Nanobody replacements against ribosomal protein L7Ae/L30e/S12e/Gadd45

The surface this nanobody covers consists of a short strand and the helix at the end of the target sequence, together with adjoining loop residues. The target is ribosomal protein L7Ae/L30e/S12e/Gadd45 from Thermohalobacteraceae, or possibly one domain of it.

Target sequence: MKRIYSMLGLGRKAGFIETGGTACELSIKKKKCNLLIIAINASQNTKDKFMSLCKRYKIKYILFGDKELLGKSTGKESISIIAITDKQFTESLIKKLST

Starting nanobody: EVQLQASGGGLVQAGGSLRLSCAASGRTSSNNADAWFRQAPGKEREFVTAIIPKDGTTSYTDSVKGRFTISRDNAKNTVYLEMNSLKPEDTAVYYCATGVVINGRISTSESDYDYWGQGTQVTVSS

Here is the predicted structure of the unmutated complex.
Amino acid sequence: MKRIYSMLGLGRKAGFIETGGTACELSIKKKKCNLLIIAINASQNTKDKFMSLCKRYKIKYILFGDKELLGKSTGKESISIIAITDKQFTESLIKKLST
Amino acid sequence: EVQLQASGGGLVQAGGSLRLSCAASGRTSSNNADAWFRQAPGKEREFVTAIIPKDGTTSYTDSVKGRFTISRDNAKNTVYLEMNSLKPEDTAVYYCATGVVINGRISTSESDYDYWGQGTQVTVSS
């Protein structure tokens, strides 16, 4: 858990992530998103919207973390969704999530 | 960092039963699926079964349905495969694997599993 949030903070600084509904939605539609992270405690409306978008555009998603911790690790108060836009960073993140 | 150790294989006559275990060490809490694959001599590794411990979802390849049962002991961080009514075609090296759950479902592709055990041999004689 702590390692994943630290990686997300590094990913933000490196320009490998998008945060917020509009940016993430655009990233999915342009197929720049390699992995979408949806907070476990995101609203059902948010989950439904982004799961449907990911299915339509064939983007992988996971349910991970909570809004407060995702926000804190990426320099915001609260974030329900994060798009990972770098392929190698995505692979590293998935590997760490499996531990 | 994650180490998986499969055990419980052996030689058994057709119609017999075996229970395989896969113990994980070095593992931190994650949203993952635990799977069994097998590889018969001269064949490609194939999916057998998997479980998502978080909600109990399971999937089985058709050839083992009704004969094999996957389960998990969360306290021991161990996945089990109960194999009943074994057939000679079940002869294979059985591998356990773990990977993150993507899209809320079990993958049957070995490339979606990041950590693998060494395998345990199951031999079913007729």

On the target, I59 and K60 lead into the strand, Y61 to F64. The helix contributes I94, K95, L97 and S98, and T99 ends the chain. Numbering is sequential along each chain and follows no antibody scheme. All structures and effects on binding here come from a model's predictions, and none is measured. The starting nanobody, which the model cannot place reliably, is the first working design.

1. The first step makes G99Y and N103S in CDR3, where neither original residue has a known partner. The result is a predicted loss, and both are dropped. The variant has no dependable position on the target either, so contacts offer no explanation.

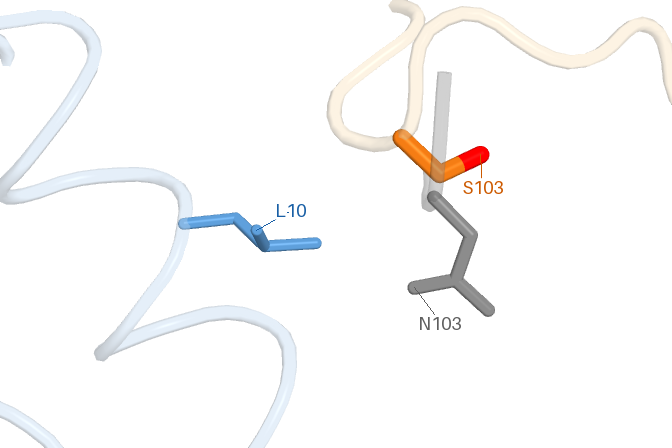
N103S near target L10, with the old binder laid onto the new pose, the old side chain gray, the new one orange and the target blue. Here and below, any dashes link polar atoms that lie close in one sampled model; the text counts only contacts that most of the models share.

2. V100S and G104L make one CDR3 position more polar and another bulkier, again with no trustworthy contacts to start from. This variant ranks lower than the starting nanobody. Its placement remains uncertain, and so does the cause.

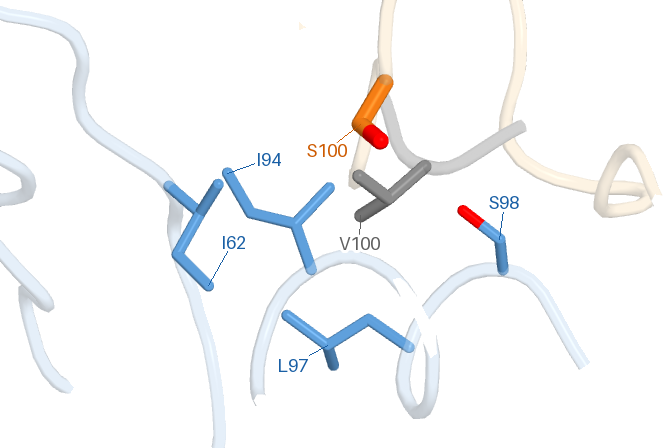
V100S with target I62, I94, L97 and S98.

3. S30G removes a side chain from CDR1, and N103E puts a negative charge in CDR3. What the old residues touch is unknown. By the model, the variant is less likely to bind. There is still no reliable complex to interpret, and the starting sequence stays.

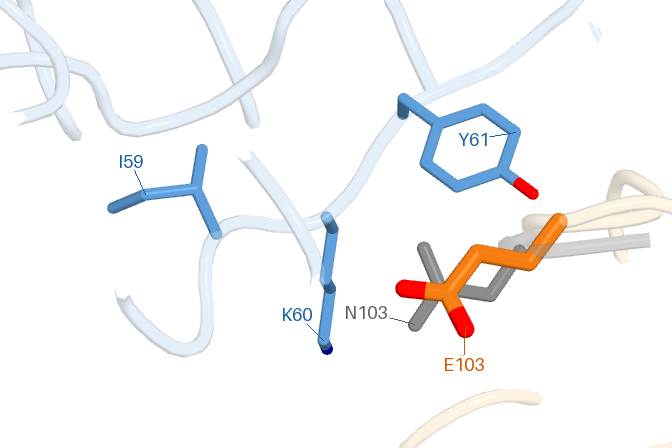
N103E beside target I59, K60 and Y61.

4. T108S and D114V alter the later part of CDR3, whose contacts are likewise undefined. The predicted gain is large, and this becomes the working design. The nanobody now has a credible pose, with V114 resting against target K95 and S98, while S108 makes no lasting contact. Valine may suit the hydrocarbon stem of that lysine better than aspartate does, although the two replacements are not tested apart.

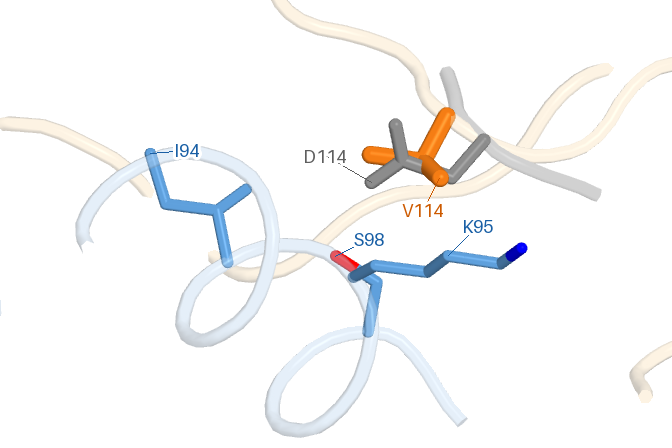
D114V with target I94, K95 and S98.

5. T28Y and I102F introduce two aromatic rings. T28, in CDR1, hydrogen-bonds to target T99 through both backbone and side chain, and I102 lies against target K60. The pair ranks lower and is set aside. F102 reaches target L35, K60, I62 and I94, but Y28 only grazes T99. Binder N31 and N103 also each lose a hydrogen bond, to target L63 and Y61 respectively. The added packing probably fails to make up for the polar contacts lost.

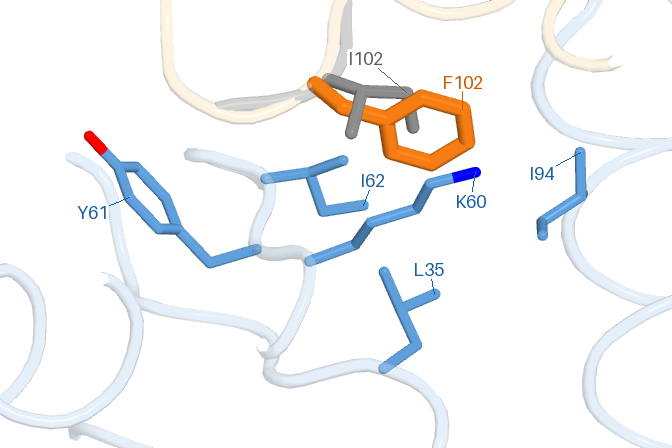
I102F among target L35, K60, Y61, I62 and I94.

6. P53V changes a CDR2 residue with no regular target partner, and I102L reshapes the side chain lying against target K60. The model finds this variant more likely to bind, so both are kept. V53 remains out of steady contact, and L102 just brushes target L35, K60, Y61, I62 and I94. Binder V100 gains packing against target S98, while binder N31 loses its bond to the target L63 backbone. A subtle resettling of CDR3 may help, but the contacts give no clear answer.

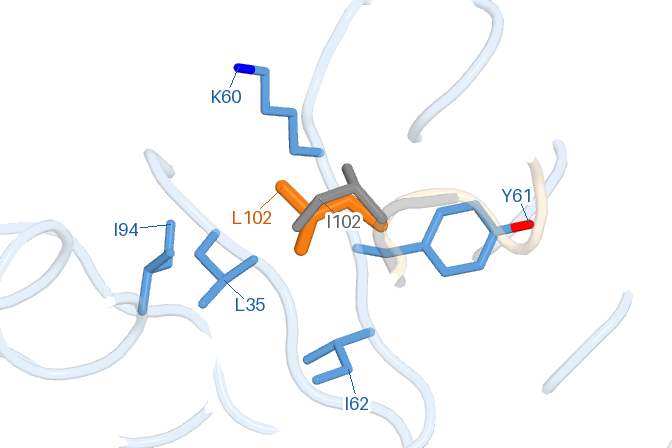
I102L among target L35, K60, Y61, I62 and I94.

7. G99Q and D112I replace a glycine that skims target S98 and an aspartate that forms a salt bridge with target K60. A large predicted loss follows, leaving the working design unchanged. The model can no longer place the nanobody with confidence. Removing the charge pair could be responsible, as could adding a side chain where the loop may need glycine.

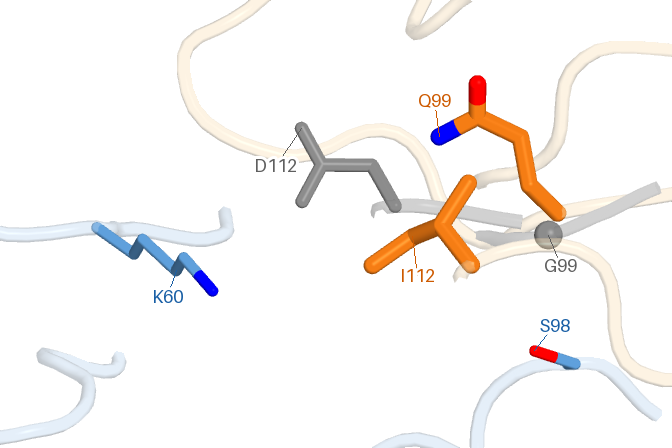
D112I and G99Q with target K60 and S98.

8. Next come N32T and Y115D. N32 sits against target S98 and hydrogen-bonds to its backbone. Y115 covers target K95, S98 and T99 and bonds to the K95 backbone. The variant ranks far lower and is discarded. T32 keeps the packing without the bond, and D115 holds no steady contact. Binder S29 gains a bond to the target L97 backbone, but binder T28 loses one to target T99. Losing both the ring and several hydrogen bonds probably loosens the hold on the helix.

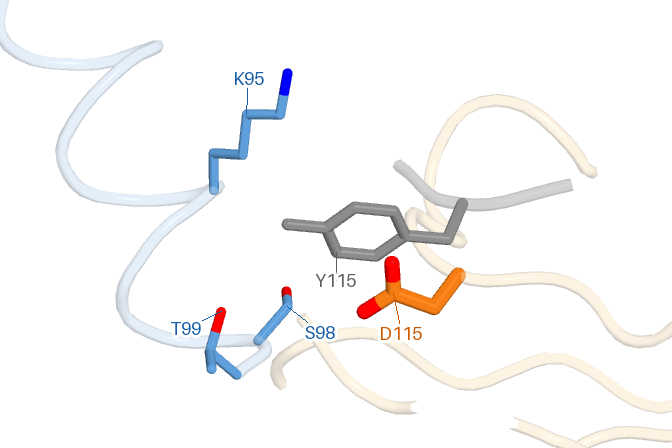
Y115D beside target K95, S98 and T99.

9. T28N and Y115E exchange the threonine bonded twice to target T99 and the same tyrosine spanning target K95, S98 and T99. The predicted loss is large, and neither is kept. N28 retains only the backbone bond, and E115 touches only T99. Binder V114 comes away from target K95 and S98, although binder S29 gains its bond to target L97. As in step 8, an acid seems a poor substitute for the ring, even with a lysine nearby.

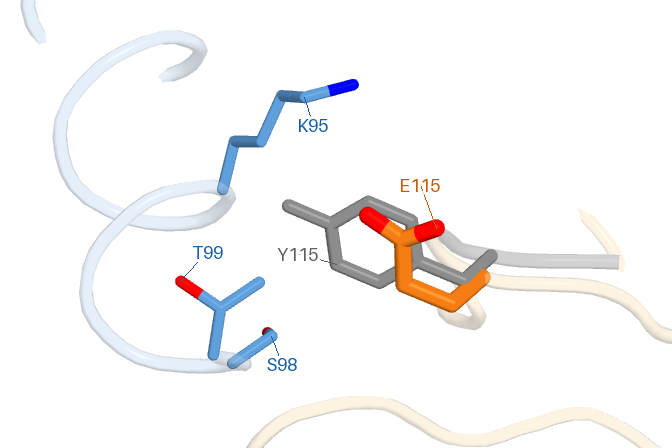
Y115E beside target K95, S98 and T99.

10. G99F and V100I enlarge two CDR3 neighbours. G99 lightly touches target S98, while V100 nestles against target I62, L97 and S98 and bonds to S98 through its own backbone. By the model, this variant is far less likely to bind, and it is dropped. No reliable pose survives. Crowding at binder position 99 would fit steps 1 and 7 too, though each includes a second replacement.

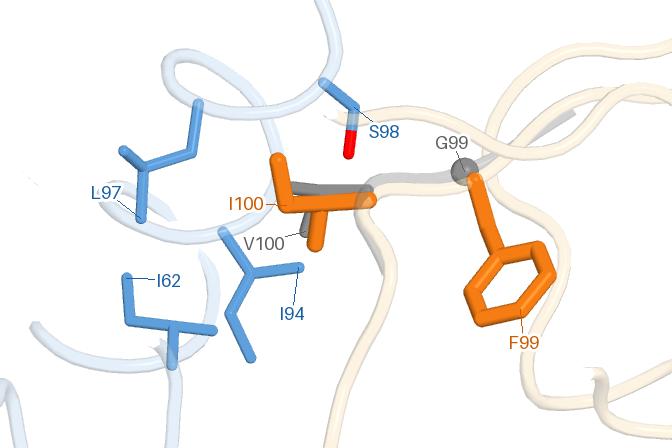
V100I and G99F with target I62, I94, L97 and S98.

11. V100Y puts a ring in place of the valine against target I62, L97 and S98, and Y115F takes the hydroxyl off the tyrosine bonded to the target K95 backbone. This ranks higher and becomes the working design. Y100 keeps all of valine's contacts. F115 still lies on target K95 and S98, without the hydrogen bond or the T99 contact. In CDR1, R27 now meets target T99 and S29 bonds to the target L97 backbone, while T28 gives up a bond to T99. The larger Y100 may fill the space between strand and helix better, but the credit belongs to the pair.

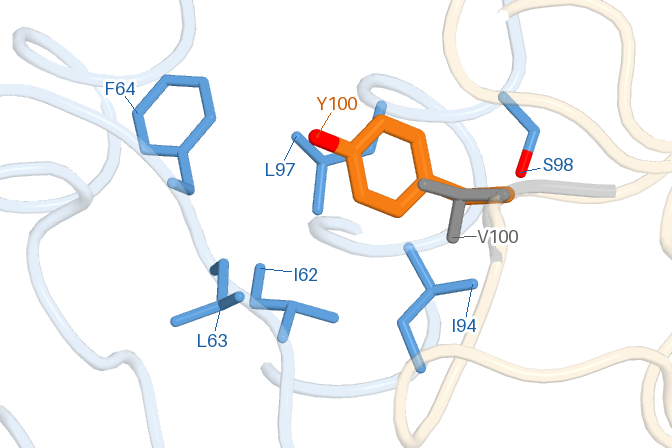
V100Y with target I62, L63, F64, I94, L97 and S98.

12. S29H and F115R replace a serine bonded to the backbones of target L97 and T99 and the ring on target K95 and S98. The outcome is a large predicted loss, so the working design stands. H29 has no stable partner, and R115 still touches K95 but brings a positive charge close to it. Binder R27, Y100 and V114 lose packing against target T99, S98 and K95 respectively, though Y100 gains a bond to the target L63 backbone. Charge repulsion and the missing serine bonds are both plausible causes.

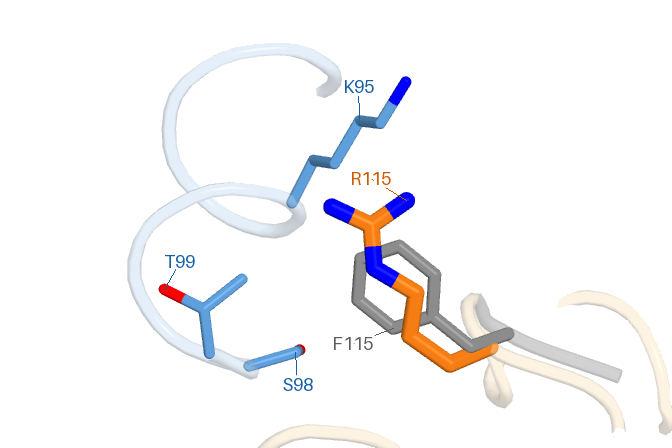
F115R beside target K95, S98 and T99.

13. N32S and N103E change two asparagines. N32 holds target S98, and N103 lies along target Y61, making several hydrogen bonds, one of them backbone to backbone. The pair ranks far lower and is not retained. The pose becomes uncertain, so new contacts cannot be read. Serine may be too short to reach the S98 backbone, and glutamate lacks asparagine's side-chain hydrogen-bond donor.

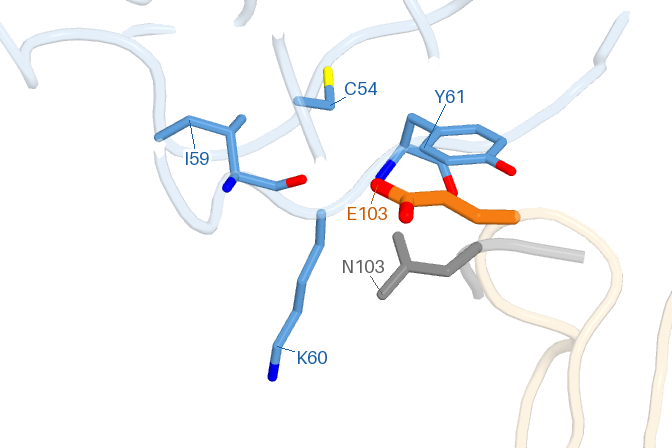
N103E laid onto the earlier pose, with target C54, I59, K60 and Y61.

14. N32R and G99R place arginines at two positions facing target S98, which N32 bonds to and G99 only grazes. The model rates the variant far less likely to bind, and both are dropped. It finds no convincing placement. Two long, positively charged side chains may simply not fit so close to the end of the helix.

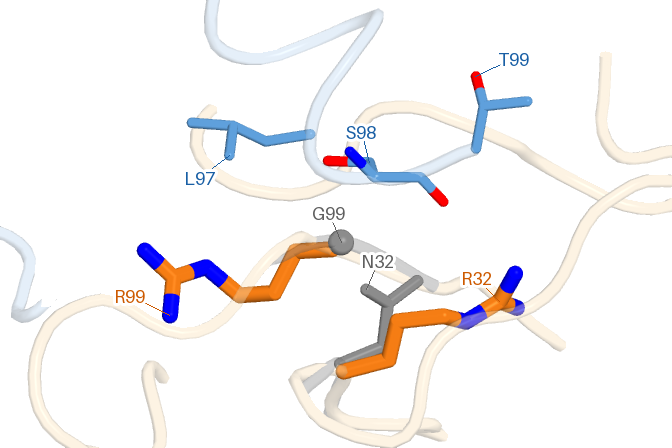
N32R and G99R laid onto the earlier pose, with target L97, S98 and T99.

15. L102D and N103V act on the strand side, where L102 brushes target K60, Y61, I62 and I94 and N103 bonds to Y61. This brings a large predicted loss and is discarded. Again there is no dependable pose. Aspartate may be uncomfortable beside the two isoleucines, and valine cannot make asparagine's side-chain hydrogen bond.

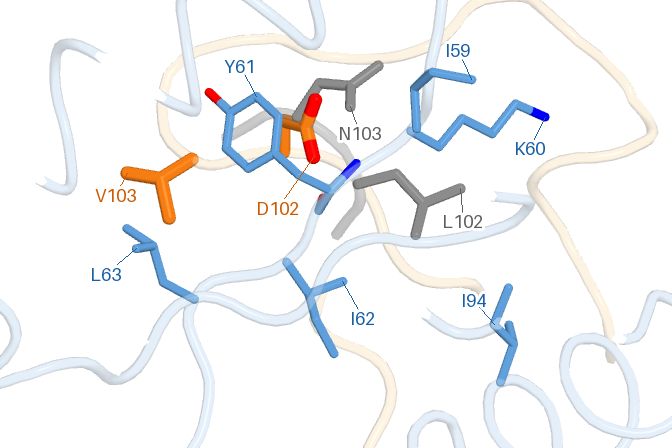
N103V and L102D laid onto the earlier pose, with target I59 to L63 and I94.

16. Y100L replaces the ring against target I62, L97 and S98, and F115Y restores a hydroxyl to the ring on target K95 and S98. The variant ranks far below the working design. L100 keeps the backbone bond and touches target I62, I94 and L97, while Y115 trades K95 for T99. Binder T28 regains its bond to target T99 and binder L102 settles against target K60, but binder R27 leaves T99. The result fits a preference for the pair from step 11, without showing which member matters more.

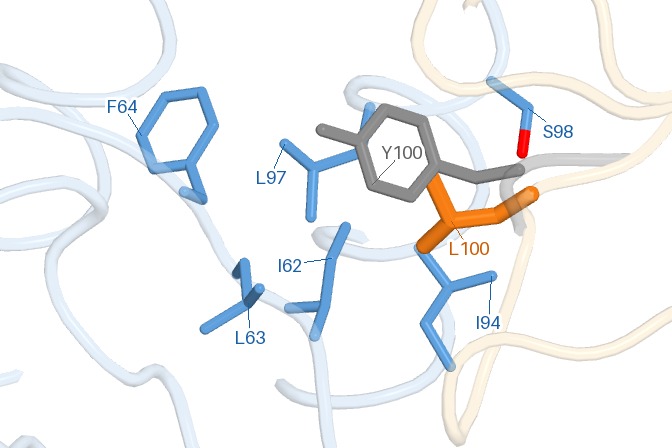
Y100L with target I62, L63, F64, I94, L97 and S98.

17. N32H changes the asparagine bonded to target S98, and Y100F removes the hydroxyl from the ring against target I62, L97 and S98. There is a predicted loss, and neither is carried forward. F100 preserves tyrosine's contacts, whereas H32 has no steady partner and binder R27 loses target T99. That points toward CDR1 as the likelier cause, though a role for the hydroxyl is not excluded.

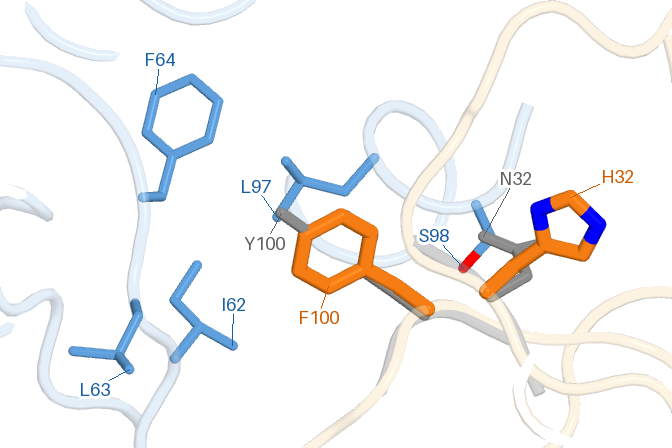
Y100F and N32H with target I62, L63, F64, L97 and S98.

18. Y100Q and V114I replace the ring spanning target I62, L97 and S98 and the valine on target K95 and S98. By the model, binding is far less likely, and the working design stays. Q100 keeps its backbone bond but packs only against L97, and I114 makes just glancing contact. Binder R27 and N32 also lose packing against target T99 and S98 respectively. Thinner packing across the site is the probable reason.

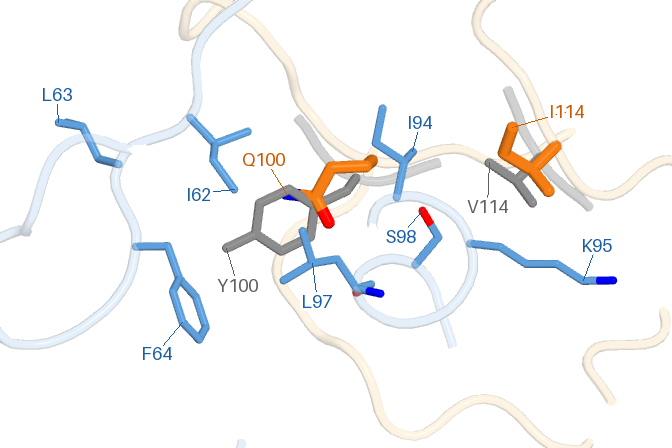
Y100Q and V114I with target I62, L63, F64, I94, K95, L97 and S98.

The best design overall is the one from step 11, carrying P53V, V100Y, I102L, T108S, D114V and Y115F. It ranks far higher than the start, and its interface is predicted with confidence.

Final sequence: EVQLQASGGGLVQAGGSLRLSCAASGRTSSNNADAWFRQAPGKEREFVTAIIVKDGTTSYTDSVKGRFTISRDNAKNTVYLEMNSLKPEDTAVYYCATGYVLNGRISSSESDYVFWGQGTQVTVSS

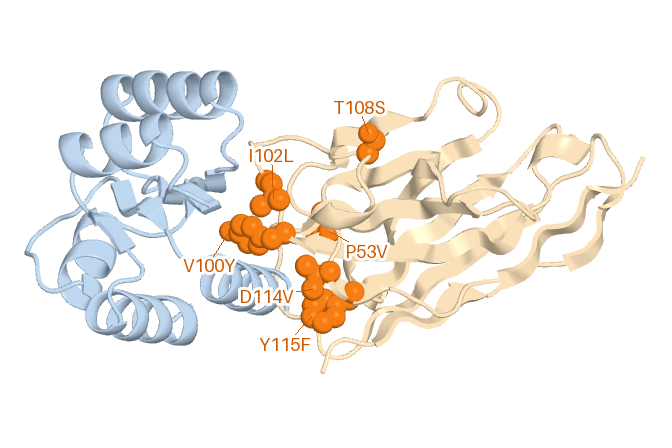
The final complex, with the target pale blue, the binder pale orange and side chains that differ from the start as orange spheres.

The predictions favor a binder that combines uncharged packing on the target's helix with hydrogen bonds to its backbone. The packing comes from an aromatic ring at binder position 100, spanning target I62, L97 and S98, and from valine at 114 and phenylalanine at 115, both against target K95 and S98. Short polar side chains hold the edges: binder S29 bonds to target L97 and T99, binder N32 to target S98, and binder N103 to target Y61. Binder D112 pairs with target K60, and binder V2 and R27 rest against target T99.

On the binder, the predictions argue against enlarging G99, putting either charge at 115, exchanging the ring at 100 for leucine or glutamine, and replacing S29, N32, N103 or D112. Every step changes two residues, so each of these preferences is an inference from paired replacements.